Q: What chemical problem does this site on a bacterial SIS domain-containing protein pose?

A: Its helices, strands and loops mix exposed hydrophobic side chains with lysines, amides and an aspartate. A binder has to cover the greasy parts while accommodating polar groups that would otherwise face water.

Q: Here is the target: MLTQRNHKLKSKTQIVGPYLNNGIPNVLDFLKFSKINDCFFSNYFEKLNSKILDVNDKQLFAAIQLILKTNQNKKKLMIFGNGGSAAIASHIAVDFTKAVRIRATNYNEADLITCLSNDFGYQYWVSQAIEFYADKGDIIILISSSGTSSNIINGAKKANEMGLKVISFTGFKKDSEVSKNSNLNFWVDSNEYNIIEMAHHVWLVSIIDYIEELKLQK

And the starting design, a helical minibinder of 65 residues: SDEEEREELRDQLIEAIDIMEAGDEEKEDMAMNYYLKVASNKEFLEDEDNSKKFDILLELIAKKL

Modelled complex:
């Protein structure tokens, strides 16, 4: 048996390298677990749904009003996040722009991120993007599950220095550094990254869908 | 302390309403910031009186938009 974890080989003519076996469940582990844990998914979905529903419509309306005012003044949304929240930011920017014609952009481009990180430090690349690309009257949307990521905190502080409104989406501790530097904060009371990120995404999509419904009935 | 925070939010909500009703353009940004701060506090808005005052402010802000 090859150890560890690797199954080396020879490239084109050989297969040599360790397999990454240890700690990874196999089919037998799955079969055993599935027979004794038959409520895992229902419990998971109920937990997620409870976090999604734990939002106040008045807060959502406040975000919608602010976003509509920004668009009415011909200004844009700039959306930032890390990891899974970067993925949310990227697609939400498309949805705002395409579905409801509210200009939104993110800066999740590897060229830009590496350039700004090399020149200014990774902890400052978001703040530097805000400094370079924000217009007065733009809204900054920050998505940070922990609320403690230094690049997002510094982005919030830069937005405040420039007089820009900040809407943030956080989890974990209620009074995070990101939330303290935000004008409007959506907090998920959870310490599970995937639950937090999914709730953030649902709320952002619901805001877009509300605006689309409003546009259709006009 | 929670009671002190609740009283501060109530005072800020009332002040924001007064600013918007008066049409004081110099203080509109302050009123907007109070509005957004109160909107972020779900527990504060669960109180019926606070919720009614917030709805008044929400409408005043909407008319300005």
């Amino acid at each position: 048996m090859l150890t560890q974890r690797n199954h080396k080989l020879k490239s084109k003519t050989q297969i040599v390298g360790p397999y990454l076996n240890n700690g990874i469940p196999n089919v037998l582990d799955f079969l055993k677990f599935s027979k004794i844990n038959d409520c895992f998914f229902s419990n998971y979905f109920e937990k997620l749904n409870s976090k999604i529903l734990d939002v106040n419509d008045k807060q959502l309306f406040a975000a919608i009003q602010l976003i509509l005012k920004t668009n009415q003044n011909k200004k844009k949304l700039m959306i930032f996040g890390n990891g899974g929240s970067a993925a949310i930011a990227s697609h939400i920017a498309v949805d705002f722009t395409k579905a409801v014609r509210i200009r939104a952009t993110n800066y999740n481009e590897a060229d830009l991120i590496t350039c700004l990180s090399n020149d200014f430090g990774y902890q400052y690349w978001v703040s530097q993007a805000i400094e370079f690309y924000a217009d007065k009257g733009d809204i900054i949307i920050l998505i940070s599950s922990s609320g403690t990521s230094s690049n997002i905190i510094n982005g919030a502080k830069k937005a405040n220095e420039m007089g820009l409104k900040v809407i943030s989406f956080t989890g974990f501790k209620k009074d995070s550094e990101v939330s303290k530097n935000s004008n409007l904060n959506f907090w998920v009371d959870s310490n599970e990254y995937n639950i937090i990120e999914m709730a953030h995404h649902v709320w952002l999509v619901s805001i877009i869908d509300y605006i689309e419904e409003l546009k259709l009935q006009k | 302390s929670d009671e002190e925070e609740r009283e501060e939010l109530r005072d800020q909500l009332i002040e924001a309403i007064d600013i918007m009703e008066a049409g004081d353009e110099e203080k509109e940004d302050m009123a907007m910031n109070y509005y957004l701060k109160v909107a972020s506090n779900k527990e504060f808005l669960e109180d019926e009186d606070n919720s009614k005052k917030f709805d008044i402010l929400l409408e005043l802000i909407a008319k300005k938009l």

How certain are the answers?

A: The structures and binding effects are all computed rather than measured, so they may be mistaken.

Q: What do the binder swaps K42R and F54Q do?

A: Predicted binding stays about the same. Originally, K42 on helix 3 forms a salt bridge with target D54, and F54 on helix 4 rests against target K58. The mutant's placement is too uncertain to say what replaces those contacts. The start remains the running best.

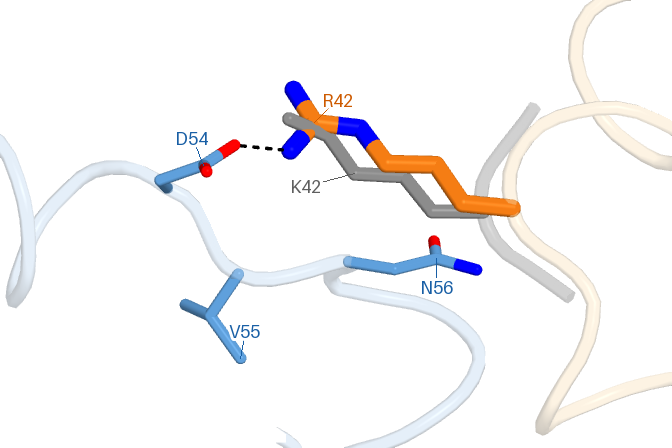
K42R near target D54, V55 and N56, with the old side chain gray, the new one orange and target residues blue. These views use one predicted model apiece and draw its polar contacts as dashes; the discussion ignores those that don't recur across predictions.

Q: How about D29A with L45A?

A: This mutant comes out behind in the prediction. Alanine removes the helix 2 charge that pairs with target K165 and trims a helix 3 leucine that grazes target N56 and K58. Either loss could matter, but no reliable pose shows which.

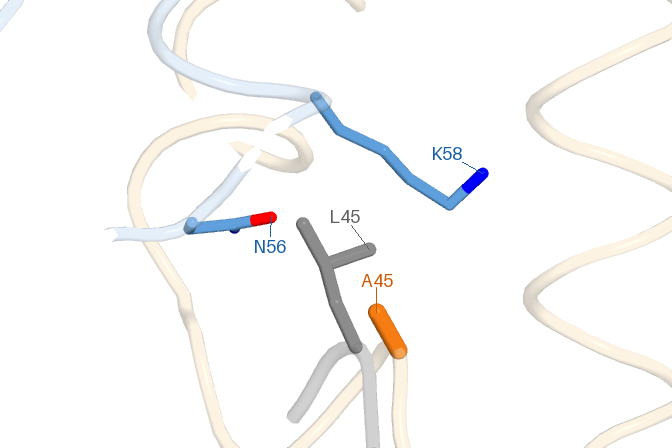
L45A beside target N56 and K58.

Q: And S40L with L65W?

A: The modelled interaction gets weaker. S40 on helix 2 hydrogen-bonds to the backbone of target N185, which a leucine side chain cannot do. Tryptophan adds bulk where the binder's terminal L65 meets target Q65 and K69. With the new pose unresolved, both explanations are tentative.

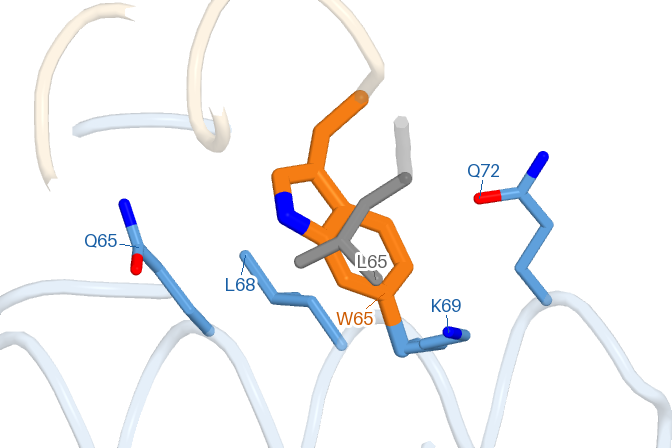
L65W among target Q65, L68, K69 and Q72.

Q: What happens with M30E and S40N?

A: The pair is predicted to boost binding and becomes the running best. N40 keeps the bond to target N185's backbone, adds one to target Q59, and fits against target L184 and N185. Binder position 30 has no stable contact either way, so the longer polar reach at 40 is the likelier cause, though it isn't isolated.

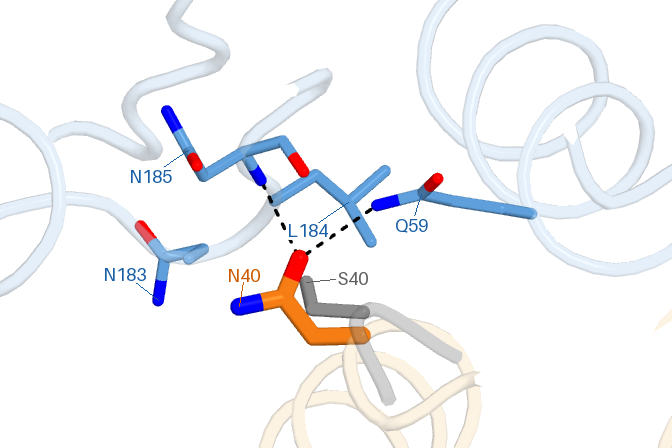
S40N with target Q59, N183, L184 and N185.

Q: From there, N33D and E46D?

A: The modelled interaction gets much stronger, and both swaps join the running best. On helix 2, D33 turns a hydrogen bond with target K165 into a salt bridge, while binder D29 gives up that lysine. Binder K64 also gains a backbone hydrogen bond to target Q72. Position 46 shows no lasting contact before or after, which suggests that better-placed charge at 33 drives the gain.

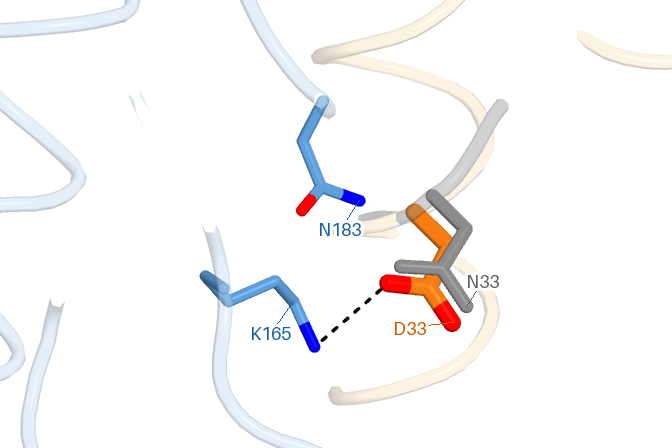
N33D beside target K165 and N183.

Q: What about L36F with L65V?

A: They are predicted to diminish binding. On helix 2, F36 still meets target K165, N183 and L184 but loses target L66, and binder D33's salt bridge disappears. V65 lets go of target Q65, L68 and K69. The ring may fit awkwardly, and valine may be too short.

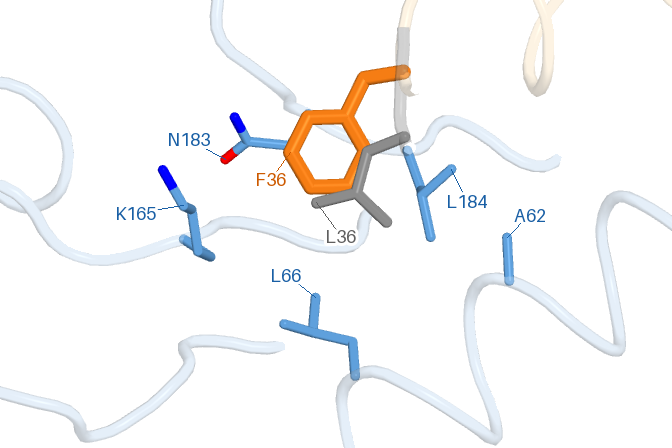
L36F among target A62, L66, K165, N183 and L184.

Q: How do D29K and K64R fare?

A: This mutant comes out far behind in the prediction. In the running best, D29 pairs with target K69; lysine loses that bridge and plausibly repels its former partner. On helix 4, R64 loses the backbone hydrogen bond to target Q72, perhaps because the binder shifts.

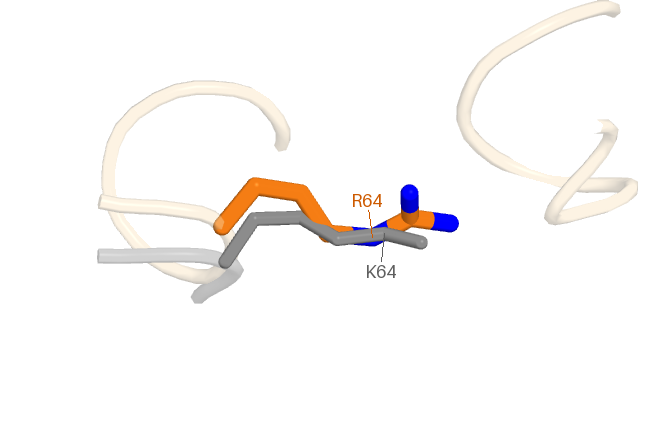
K64R, with the old binder laid onto the new pose and no target residue near enough to draw.

Q: And Q12M with Y35Q?

A: This one comes out ahead in the prediction and is the new running best. On helix 2, Q35 keeps tyrosine's contact with target A62 and hydrogen bond to target Q65, without the ring lying against Q65. Nearby, binder M32 reaches target K69 and binder A39 gains a backbone hydrogen bond to target Q59, although binder N40 and S51 lose bonds to target Q59 and K58, respectively. A slimmer side chain may let the helix settle. M12 on helix 1 has no persistent target contact, but could contribute indirectly.

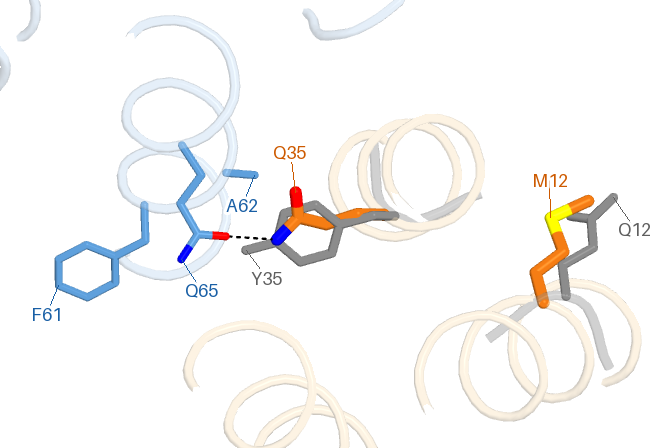
Y35Q and Q12M, with target F61, A62 and Q65.

Q: What do E28D and K42R change?

A: The modelled interaction is essentially unchanged, so the running best stands. Either acid at binder position 28 only brushes target K69. R42 keeps the salt bridge to target D54 and adds a bond to its backbone, but loses touch with target Q59. Either positive side chain seems to serve.

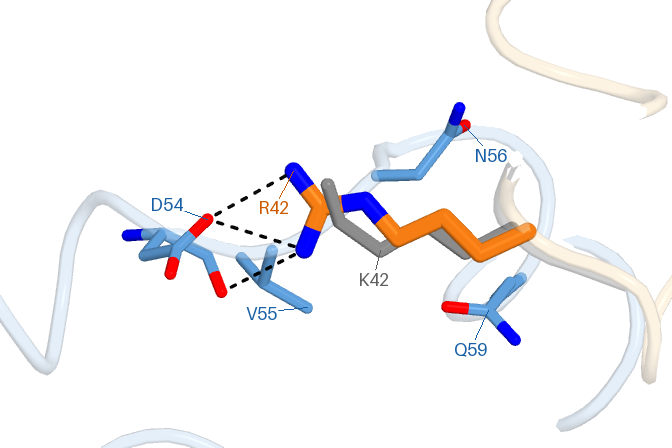
K42R with target D54, V55, N56 and Q59.

Q: How about I61Y and L65M?

A: Predicted binding weakens. On helix 4, Y61 lies against target Q65 as isoleucine does, while M65 keeps target L68 and K69 but loses Q65. Helix 2 contacts also rearrange, with binder Q35 leaving target A62, so the new shapes may disturb the wider fit.

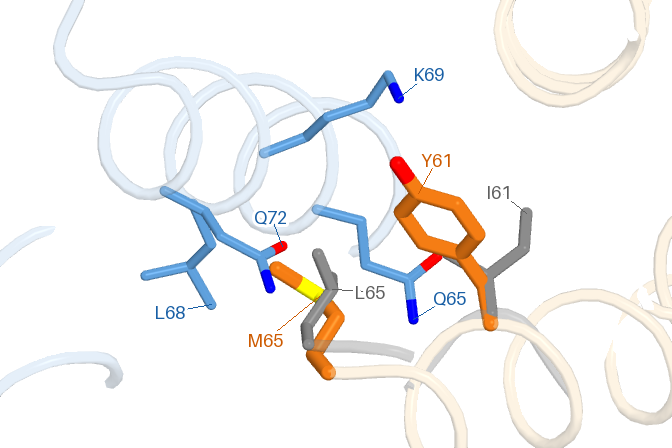
L65M and I61Y near target Q65, L68, K69 and Q72.

Q: And F54Y with I61A?

A: These are predicted to diminish binding sharply. Y54 still rests on target K58, but A61 hardly reaches target Q65, and binder A39 loses its bond to target Q59. Lost hydrophobic coverage at 61 is a reasonable suspect, though the added hydroxyl at 54 may also cost something.

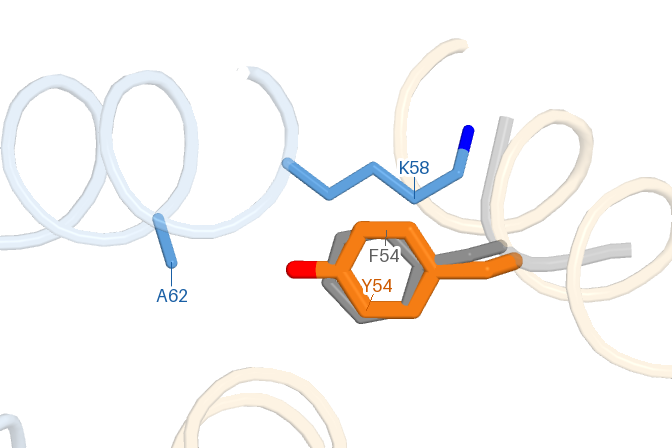
F54Y beside target K58 and A62.

Q: What comes of F54Q with D55E?

A: The modelled interaction gets much weaker. Q54 stays against target K58, but E55 loses aspartate's salt bridge to that lysine despite having the same charge. Since F54Q makes little difference alongside K42R in the starting design, the longer acid looks more responsible, although the backgrounds differ.

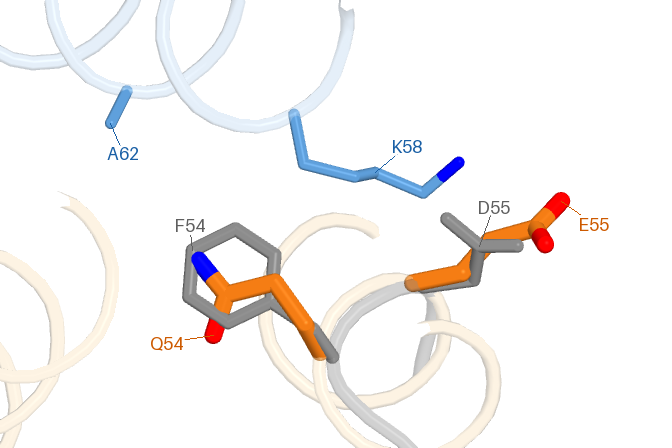
F54Q and D55E near target K58 and A62.

Q: What about D33A and I61Y?

A: The prediction puts this mutant far behind. A33 cannot form the salt bridge with target K165, while Y61 keeps contact with target Q65. The other mutant carrying I61Y falls less, which points toward the missing charge without clearing tyrosine.

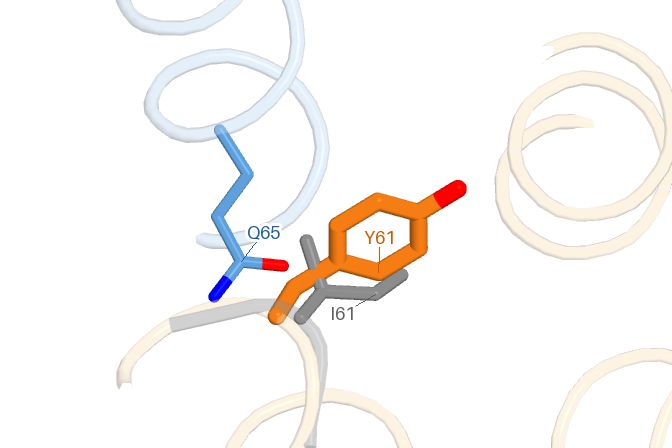
I61Y beside target Q65.

Q: How do A39F and I61V fare?

A: A large drop in binding is predicted. A39 sits close enough for a backbone hydrogen bond with target Q59, so phenylalanine may crowd it. Valine shortens the side chain covering target Q65. The mutant has no dependable pose to confirm either idea.

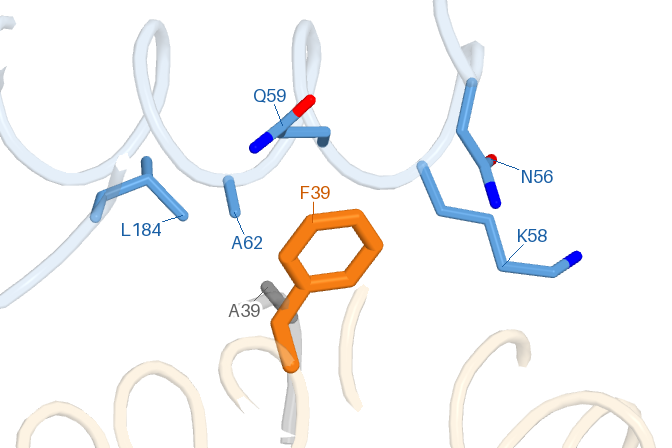
A39F among target N56, K58, Q59, A62 and L184.

Q: And Q35M with L36N?

A: The modelled interaction becomes far weaker. Methionine lacks the amide that bonds to target Q65, and asparagine puts a polar group where leucine nestles against target L66, K165 and L184. Both look chemically mismatched, but the mutant's own contacts are uncertain.

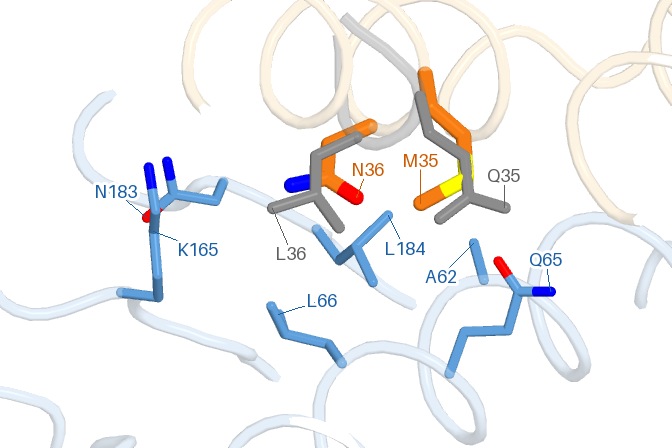
L36N and Q35M with target A62, Q65, L66, K165, N183 and L184.

Q: Which design is best overall?

A: The one carrying Q12M, M30E, N33D, Y35Q, S40N and E46D. It comes out far ahead of the start in the prediction, with a confidently modelled interface in which binder D46 now hydrogen-bonds to target N56.

Its sequence is: SDEEEREELRDMLIEAIDIMEAGDEEKEDEAMDYQLKVANNKEFLDDEDNSKKFDILLELIAKKL

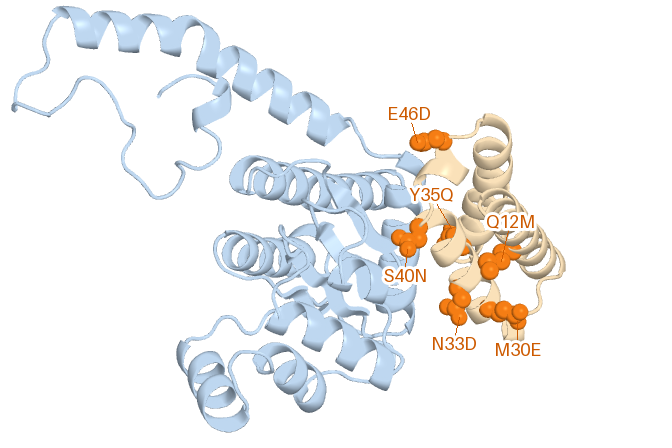
The final complex, with the target pale blue, the binder pale orange and side chains that differ from the start as orange spheres.

Q: So what does this target want from a binder?

A: The predictions favor well-placed charges: aspartate at binder position 33 for target K165, aspartate at 55 for target K58, and lysine or arginine at 42 for target D54. Along helix 2, they favor glutamine at 35 for target Q65, leucine at 36 against target L66 and L184, a small residue at 39, and asparagine at 40 for target N185's backbone. Binder F54, L58, I61 and L65 supply hydrophobic cover along the target helix from K58 to K69.

Because the swaps come in pairs, individual preferences are inferences. Still, the predictions argue against removing the binder's acid at 33, removing or reversing it at 29, or lengthening it at 55. They also disfavor rings at 36, 39, 61 and 65, shorter side chains at 61 and 65, a polar residue at 36, and purely hydrophobic ones at 35 and 40.